Target, a bacterial putative plasmid maintenance system antidote protein: MTSKSRNTTTKSTQRRPKLAPVHPGEILKETLDDFGLSMNRLAQEIRVPANRISAIVAGQRAITGETALRLGRYFGTTPAYWMNMQARYDLETARDEWEFRIESEIRPRSAA

Starting antibody Fv, with heavy (HC) and light (LC) chains each numbered sequentially: VH: QITLKESGPTLVKPTQTLTLTCTFSGFRPIFLLQFLSWIRQPPGKALEWLASITLFGMKWYNPSLKSRLTVTKDTSKNQVVLTMTNMDPVDTATYYCARIRKQVFAYWGQGTLVTVSS VL: DIQMTQSPSSLSTSVGDRVTITCRASQDISKYLAWYQQKPGKAPKLLIYDATTLQSGVASRFSGSGSGTDFTFTISSLQPEDVATYFCQQYYSSSRTFGQGTKLEIK

Predicted structure:
């Protein structure tokens, strides 16, 4: 299949969100602060290594399904609350890094 | 910019049930755990904490009033609702909605005066 | 419940004076004390938390000290806009309680 490449100079309005993606660790840190809980105390209460909690809060580690289950049990949320924040963060981060290139390289499939 | 606004009746008769609504905005829209509280202040008297709630439904009540209080949420409307039964003239007060940050009441609504009289 | 007792109940002083208000808890509450300012007809405003930490955006003339049961709130040099009622609040327990307030006036 042969397609024509078009070289255009466009003033593209970047419509990506202006705000930095929110890592779920930021929300966890806010929660800890509001409840007056230390990271070490949380780790003890949910039976995980303390460095897991500190890495999540620092934005260096993702919340996995296991961690989401433990946080949900402890805080009375659904596990999906934590997983949805992680999924949104992952998507927004990927969009910031890749969206322009992906849009330039991939043509949408036509609707029927 | 966080905002909190109390709404509900300004006059209630003794024995009636008071229902107050706190509408909040200015939180990030995607997903936040909110820690909200109701506090009242009778005219010229000390503030009294009534109840707190997270938007996932954890609740705390002032033990001296707990049999009369219910706090609930409606996250689709950005609202928290306080219900207080069997109102009495001594319950006349300004009722505030507040948000807890770092364990303290960091943001307050303007308050609403509720008068309980015949 | 943890009872919070403020002193004095009211205070009248001059612009530029140092103002001191005390708060005593009925038990050891560590550092878990906040100070609020309330102007007539307005909601309280947080000034100080953790006994000594100044809230962001609050003037540096306000300060707090103490731990355990005895706490002090100070205005280093009273300004006209500081006319208000000031009160402490403990959050050592989940059943948060407030002092009765100190009404501050200018002579």
């Amino acid at each position: 299949m042969t397609s024509k490449s078009r070289n255009t100079t466009t003033k593209s309005t970047q419509r990506r969100p202006k705000l930095a993606p929110v890592h779920p660790g930021e929300i966890l840190k806010e929660t800890l602060d509001d409840f007056g809980l230390s990271m070490n105390r949380l780790a003890q209460e949910i039976r995980v290594p303390a460095n897991r909690i500190s890495a999540i809060v620092a934005g260096q580690r993702a919340i996995t399904g296991e961690t989401a289950l433990r946080l949900g049990r402890y805080f009375g949320t659904t596990p999906a609350y934590w997983m949805n924040m992680q999924a949104r963060y992952d998507l927004e981060t990927a969009r910031d890094e890749w969206e322009f290139r992906i849009e330039s390289e991939i043509r949408p499939r036509s609707a029927a | 910019q966080i905002t909190l606004k109390e709404s509900g009746p300004t006059l209630v008769k003794p024995t009636q049930t008071l229902t107050l609504t706190c509408t909040f905005s200015g939180f990030r829209p995607i997903f936040l755990l909110q820690f909200l509280s109701w506090i009242r202040q009778p005219p010229g008297k000390a503030l009294e904490w009534l109840a707190s709630i997270t938007l996932f439904g954890m609740k705390w009540y002032n033990p001296s009033l707990k049999s009369r209080l219910t706090v609930t949420k409606d996250t689709s409307k950005n609202q928290v609702v306080l219900t207080m039964t069997n109102m009495d003239p001594v319950d006349t007060a300004t009722y505030y909605c507040a948000r807890i940050r770092k364990q303290v009441f960091a943001y307050w609504g303007q308050g609403t005066l509720v008068t309980v009289s015949s | 419940d943890i009872q919070m007792t403020q002193s004095p109940s009211s205070l009248s002083t001059s612009v530029g004076d140092r103002v001191t208000i005390t708060c005593r808890a009925s038990q050891d509450i560590s550092k878990y004390l906040a100070w609020y300012q309330q102007k007539p007809g307005k909601a309280p405003k947080l000034l100080i938390y953790d006994a000594t930490t100044l809230q962001s955006g609050v003037a540096s003339r306000f300060s707090g000290s103490g731990s355990g049961t005895d706490f002090t709130f100070t205005i280093s040099s009273l300004q006209p806009e500081d006319v208000a009622t000031y009160f402490c609040q403990q959050y050592y327990s989940s059943s948060r309680t407030f002092g009765q307030g100190t009404k501050l006036e200018i002579k």

Every structure and binding outcome here comes from computation, not from experiment.

## Mutant 1: HC Phe56His

HC Phe56, in CDR-H2, rests against target Thr77 and Tyr81. Does the Phe56His mutant gain or lose affinity compared with the starting sequence?

It gains predicted affinity and becomes the parent sequence. His56 keeps the Thr77 contact and hydrogen-bonds to the backbone of target Phe75, while HC Leu33 picks up target Phe35. A polar side chain probably suits this accessible stretch of backbone.

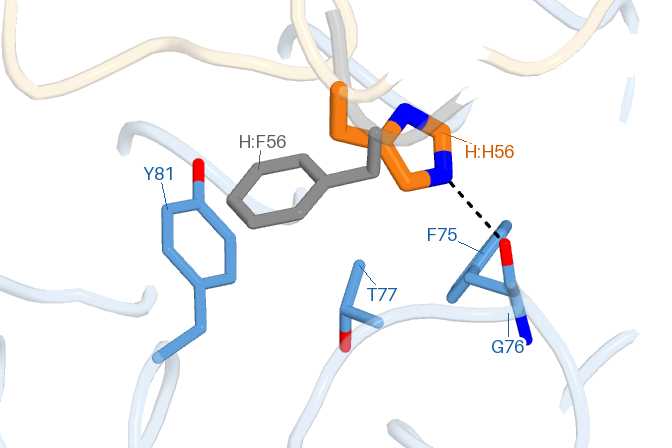
HC Phe56His, with the old side chain gray, the new one orange, and target Phe75, Gly76, Thr77 and Tyr81 blue. Throughout, dashed lines are the polar contacts of just the one model drawn; the text goes by what most predictions agree on, which may be fewer bonds.

## Mutant 2: HC His56Phe and Met58Arg

HC His56 bonds to the target's Phe75 backbone, and nearby HC Met58 touches target Phe35. With His56Phe and Met58Arg, would the binder hold on more firmly?

No, far less firmly in the prediction, which yields no reliable bound arrangement. Phenylalanine gives up the hydrogen bond, and arginine may put a charge against a hydrophobic surface, but its share of the loss is not isolated.

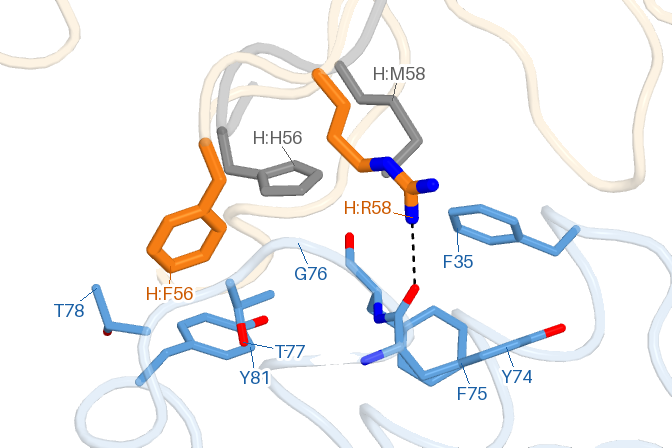
HC His56Phe and Met58Arg near target Phe35, Phe75, Thr77 and Tyr81.

## Mutant 3: HC Gln103Leu

HC Gln103, in CDR-H3, lies against target Phe35 and Gly36. What does Gln103Leu do to affinity?

It sharply reduces predicted affinity. Leucine touches the same two residues, although HC Arg101 stops packing against target Asp34. These small changes do not explain so large a loss.

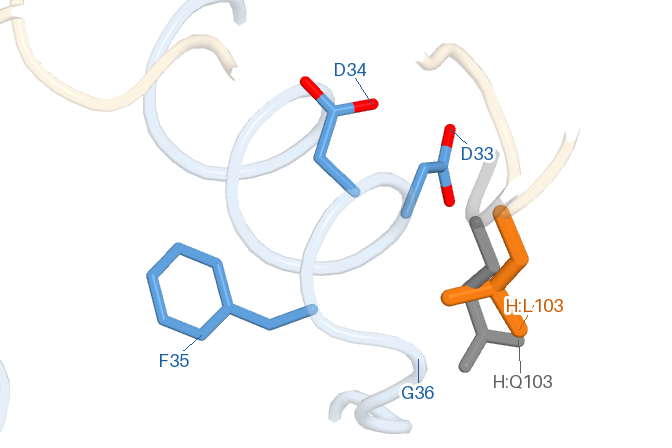
HC Gln103Leu beside target Asp33, Asp34, Phe35 and Gly36.

## Mutant 4: HC Leu33Ser

HC Leu33, in CDR-H1, nestles among target Thr31, Phe35, Phe75, Thr77 and Trp82. Is affinity gained or lost with Leu33Ser?

Much of the predicted affinity is lost, and the binder can no longer be placed with confidence. Small, polar serine probably leaves this largely aromatic pocket unfilled.

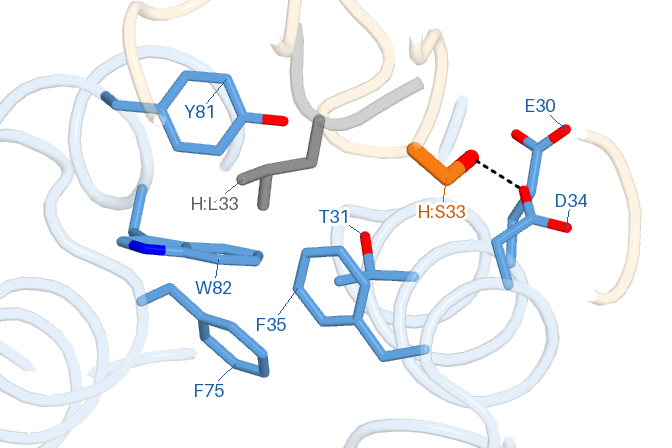
HC Leu33Ser among target Thr31, Phe35, Phe75 and Trp82.

## Mutant 5: HC Lys102Tyr

HC Lys102, in CDR-H3, hydrogen-bonds through its backbone to target Asp34. Would Lys102Tyr give a firmer hold?

No, the modelled hold is far weaker, and the binding geometry is uncertain. Tyrosine has the same backbone atoms, so the original contact does not account for the result in this parent sequence.

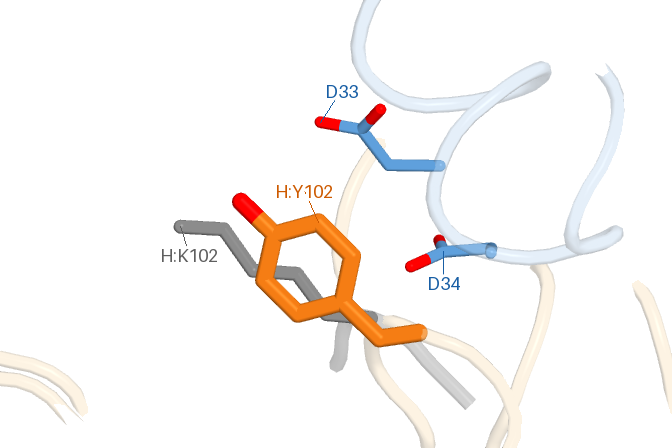
HC Lys102Tyr with target Asp33 and Asp34.

## Mutant 6: HC Gln103Gly

What happens to affinity when Gln103Gly removes the HC side chain that meets target Phe35 and Gly36?

Computed affinity falls steeply, and no dependable complex emerges. Glycine offers little surface for packing and may also make CDR-H3 too flexible.

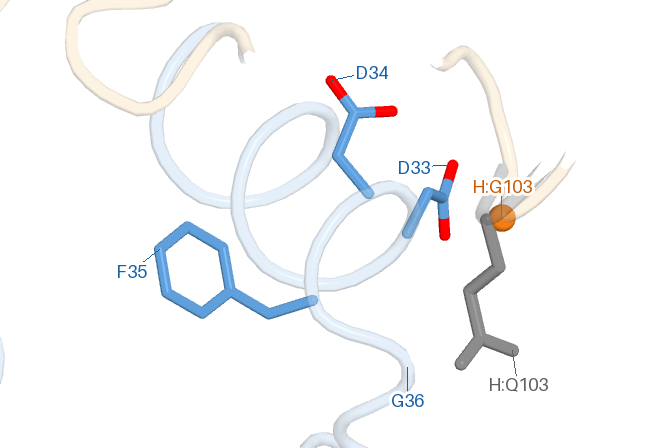
HC Gln103Gly, overlaid on the parent's pose, by target Asp34, Phe35 and Gly36.

## Mutant 7: HC Phe35Ile

HC Phe35, in CDR-H1, contacts the target's own Phe35. Does the HC Phe35Ile mutant gain or lose affinity?

It is predicted to gain, and Ile35 joins His56 in the parent sequence. Isoleucine touches the same target ring, so the benefit may come from a better fit of the smaller, branched side chain.

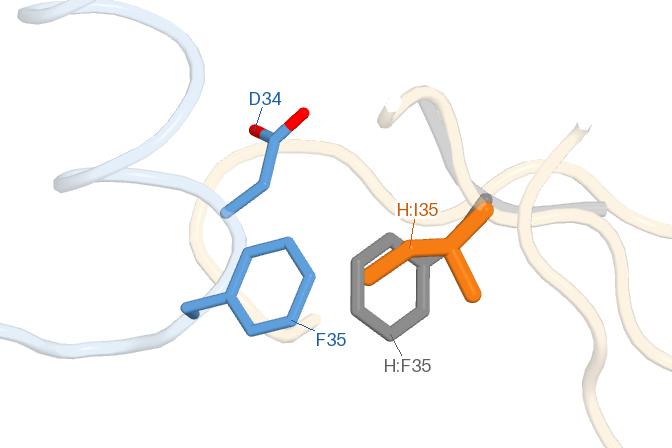
HC Phe35Ile facing target Asp34 and Phe35.

## Mutant 8: HC Leu32Met

HC Leu32, in CDR-H1, leans on target Tyr81 and also hydrogen-bonds to it through the HC backbone. Would Leu32Met tighten the binder's grip?

No, the expected grip is about as firm as before, and the parent sequence keeps leucine. Methionine preserves both interactions, which suggests that a flexible hydrophobic side chain of similar size serves equally well.

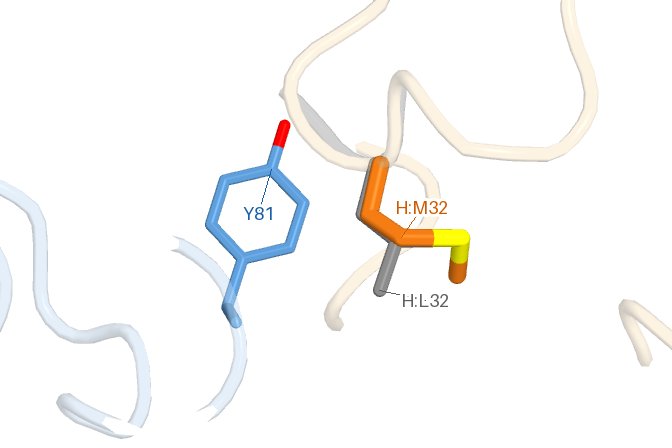
HC Leu32Met against target Tyr81.

## Mutant 9: HC Leu32Tyr

What does Leu32Tyr, which replaces that same HC leucine beside target Tyr81, do to affinity?

It reduces predicted affinity. Both the packing and the backbone hydrogen bond survive, so the contacts give no clear cause. A rigid, bulky ring may fit less comfortably than leucine or methionine.

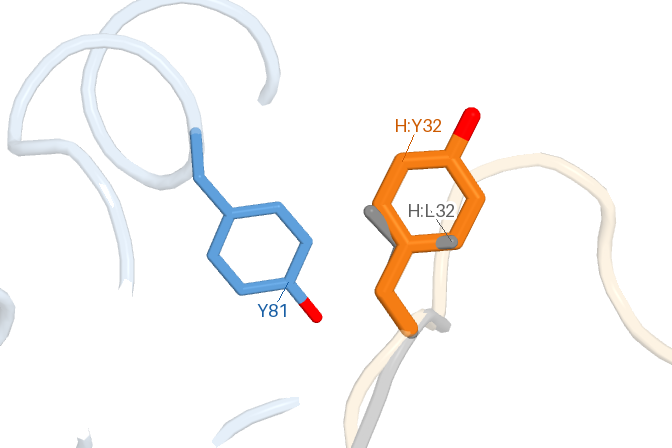
HC Leu32Tyr against target Tyr81.

## Mutant 10: HC His56Asn

In the current parent sequence, HC His56 bonds to the backbone of target Phe75 and Gly76 and touches Thr77. Does His56Asn gain or lose affinity?

Neither; computed affinity is conserved, and histidine stays. Asparagine makes both hydrogen bonds without the Thr77 contact. HC Arg28 loses a salt bridge to target Glu26, and HC Leu33 loses target Phe35. Hydrogen bonding seems to matter more here than having a ring.

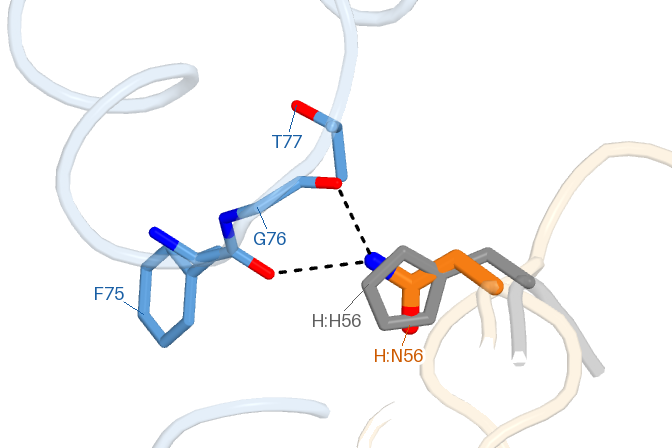
HC His56Asn beside target Phe75, Gly76 and Thr77.

## Mutant 11: HC His56Phe and Gln103Ala

HC His56 bonds to the target backbone at Phe75 and Gly76, while HC Gln103 covers target Phe35 and Gly36. Would His56Phe with Gln103Ala hold the target more firmly?

No, about as firmly in the model, and neither replacement is kept. Phe56 lies against target Thr77, Thr78 and Tyr81, and Ala103 forms backbone-to-backbone hydrogen bonds with target Asp33 and Asp34. HC Thr54, Met58 and Ile100 gain contacts, while HC Leu33 loses target Phe35. The new bonds may offset those given up at HC position 56.

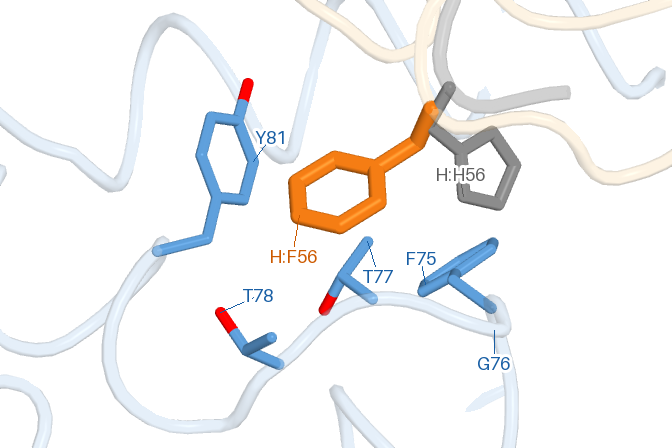
HC His56Phe with target Phe75, Gly76, Thr77, Thr78 and Tyr81.

## Mutant 12: HC Ile30Asp and Ile35Leu

In CDR-H1, HC Ile30 touches target Met85 and bonds through its backbone to target Tyr81, and HC Ile35 meets target Phe35. How do Ile30Asp and Ile35Leu together affect affinity?

They lower predicted affinity. Asp30 keeps the backbone bond and trades Met85 for a salt bridge to target Arg88. Leu35 touches target Asp34 and Phe35, while HC Leu33 loses the latter. Lost hydrophobic packing may outweigh the new charge pair, though neither replacement can be blamed alone.

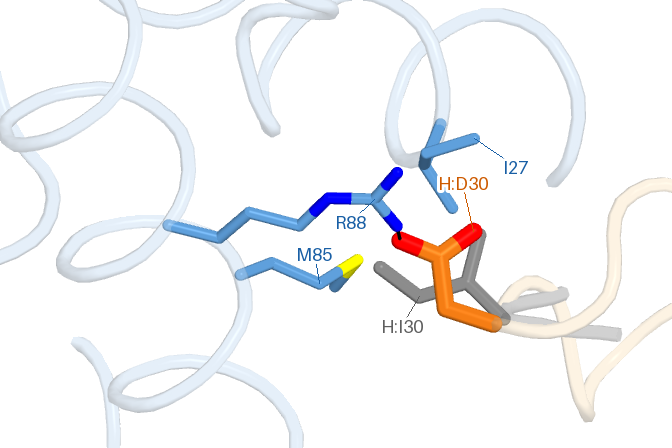
HC Ile30Asp near target Ile27, Met85 and Arg88.

## Mutant 13: HC Thr54Val

HC Thr54, in CDR-H2, only grazes target Phe35. Does Thr54Val gain or lose affinity against the parent sequence?

It loses modelled affinity. Valine makes fuller contact with that ring, but HC Leu33 parts from it, and HC Phe31 parts from target Thr31. Swapping a hydroxyl for a methyl may improve one contact at its neighbors' expense.

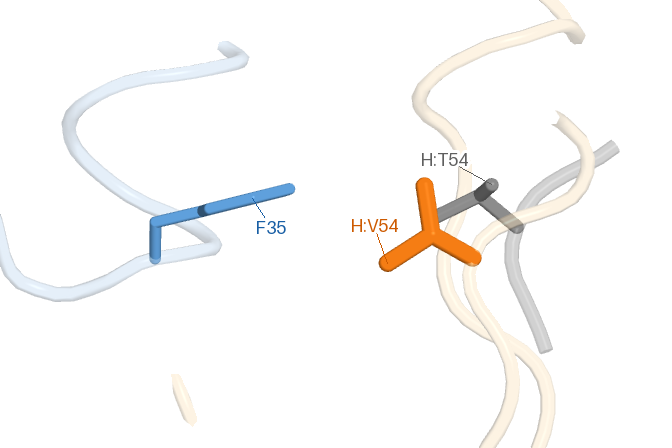
HC Thr54Val next to target Phe35.

## Mutant 14: HC Phe31Thr and Lys102Tyr

HC Phe31, in CDR-H1, lies across target Ile27, Glu30 and Thr31, and the HC Lys102 backbone bonds to target Asp34. With Phe31Thr and Lys102Tyr, would the binder hold on more firmly?

Yes, the predicted hold is firmer, and both replacements enter the parent sequence. HC Thr31 touches target Ile27 and Tyr81, while Tyr102 keeps the backbone bond and adds target Asp33. HC Pro29 reaches target Ile27, and target Glu30 gains a hydrogen bond from HC Gln34 and a salt bridge from HC Arg99. HC Arg28 loses its bridges to target Glu26 and Glu30, and HC Ile30 leaves target Met85.

Lys102Tyr alone does badly in an earlier parent sequence, so its effect appears to depend on context, perhaps on HC Thr31, Ile35 or both.

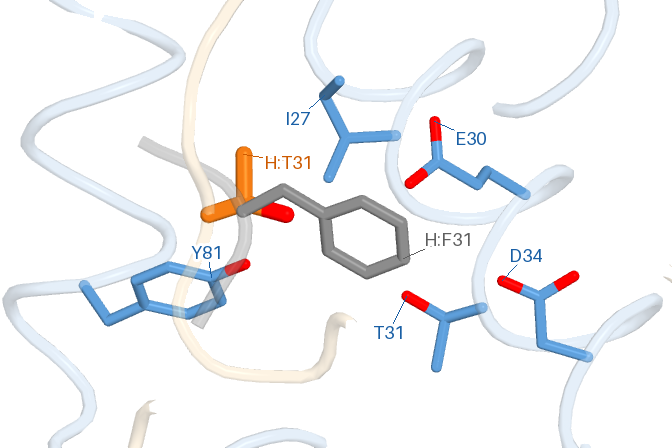
HC Phe31Thr among target Ile27, Glu30, Thr31 and Tyr81.

## Mutant 15: HC Tyr102Lys and Gln103Gly

HC Tyr102 and Gln103 together span target Asp33 through Gly36. What do Tyr102Lys and Gln103Gly do to affinity?

They greatly reduce computed affinity, and the binder shifts on the target. Lys102 keeps the backbone bond, but Gly103 merely brushes target Asp33 and Asp34. HC Pro29, Thr31 and Leu33 each lose a contact, despite gains elsewhere. The loss echoes that of Gln103Gly alone, although lysine may contribute.

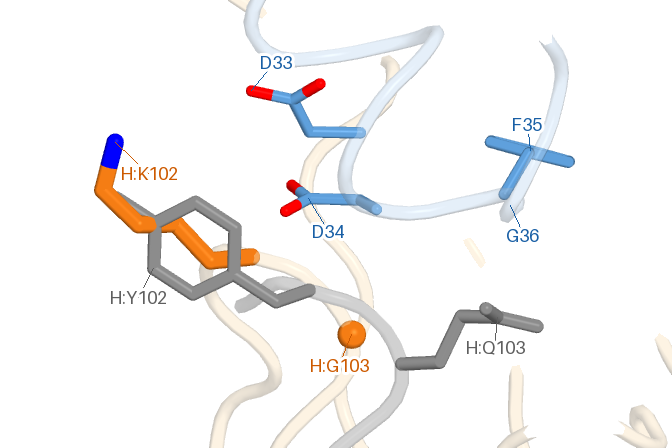
HC Tyr102Lys and Gln103Gly along target Asp33 through Gly36.

## Mutant 16: HC Arg101Tyr

HC Arg101, in CDR-H3, presses against target Asp34 and forms a salt bridge with it. Is affinity gained or lost with Arg101Tyr?

Predicted affinity drops heavily, with no trustworthy placement of the binder. Tyrosine cannot supply the positive charge that this acidic patch probably favors.

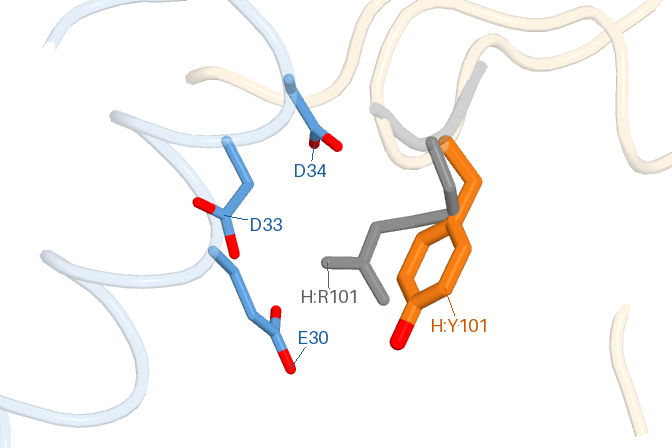
HC Arg101Tyr near target Glu30, Asp33 and Asp34.

## Mutant 17: HC Ile35Val

HC Ile35 sits against target Phe35. Would Ile35Val, which trims away one carbon, give a firmer hold?

No, the expected hold is much weaker. Valine still touches the ring, but HC Leu33 no longer does, and packing is lost between HC Thr31 and target Tyr81 and between HC Arg101 and target Asp34. New salt bridges from HC Arg99 and Arg101 and another hydrogen bond from HC His56 do not compensate. Isoleucine, between valine and phenylalanine in size, may best support the surrounding packing.

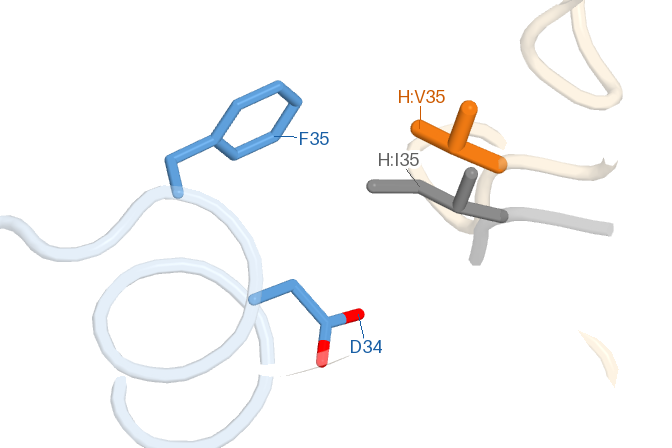
HC Ile35Val facing target Asp34 and Phe35.

## Mutant 18: HC Arg101Thr and Tyr102Ile

HC Arg101 pairs with target Asp34, and HC Tyr102 engages target Asp33 and Asp34. What becomes of affinity with Arg101Thr and Tyr102Ile?

It is predicted to fall sharply, leaving the bound structure unclear. Losing the salt bridge is a plausible cause, as with Arg101Tyr, but the two replacements are not tested separately.

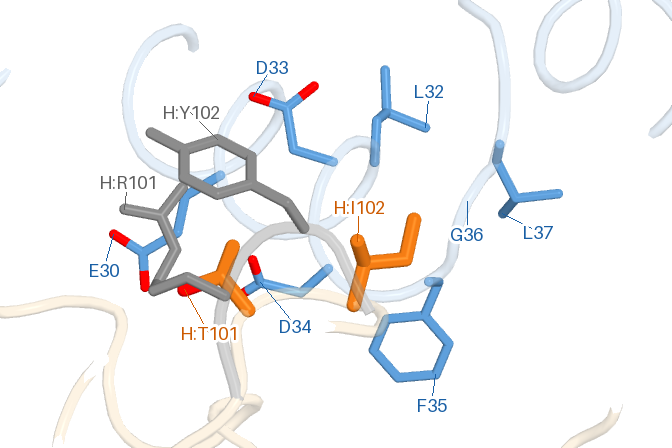
HC Arg101Thr and Tyr102Ile, overlaid on the parent's pose, near target Glu30, Asp33, Asp34 and Phe35.

## What the predictions favor

The best design is mutant 14, which carries HC Phe31Thr, Phe35Ile, Phe56His and Lys102Tyr. Its interface is modelled with confidence, and it is predicted to bind far better than the starting sequence.

Its sequence: VH: QITLKESGPTLVKPTQTLTLTCTFSGFRPITLLQILSWIRQPPGKALEWLASITLHGMKWYNPSLKSRLTVTKDTSKNQVVLTMTNMDPVDTATYYCARIRYQVFAYWGQGTLVTVSS VL: DIQMTQSPSSLSTSVGDRVTITCRASQDISKYLAWYQQKPGKAPKLLIYDATTLQSGVASRFSGSGSGTDFTFTISSLQPEDVATYFCQQYYSSSRTFGQGTKLEIK

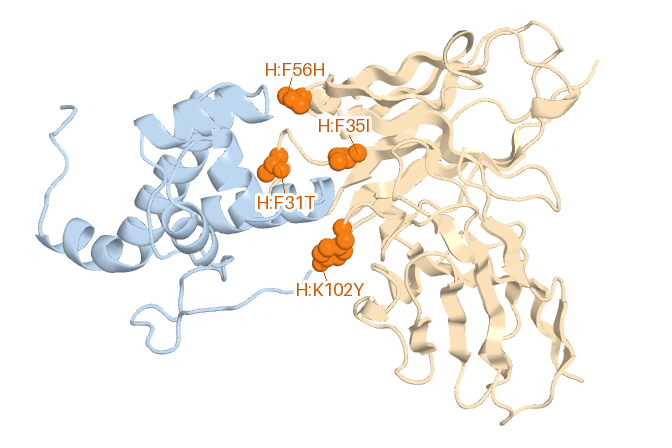
The final complex, with the target pale blue, the binder pale orange and the side chains that differ from the start as orange spheres.

The modelled interface rests on the HC loops. At its hydrophobic center, the predictions favor leucine at HC 33, among target Phe35, Phe75 and Trp82, and isoleucine at HC 35. Leucine or methionine suits HC 32 beside target Tyr81, and histidine or asparagine at HC 56 can bond to the target backbone around Phe75.

Along the target's acidic Glu30, Asp33 and Asp34, they favor arginine at HC 101, with HC Gln34 and Arg99 adding polar contacts that no mutant tests. Tyrosine at HC 102 is favored only in the company of HC Thr31 and Ile35. Glutamine is the safest choice at HC 103, although alanine is tolerated alongside His56Phe.

On the HC, the predictions disfavor tyrosine at 32 or 101, serine at 33, valine at 35 or 54, and leucine or glycine at 103. They also caution against trading packing for extra salt bridges, since both mutants that add bridges while separating HC Leu33 from target Phe35 lose predicted affinity.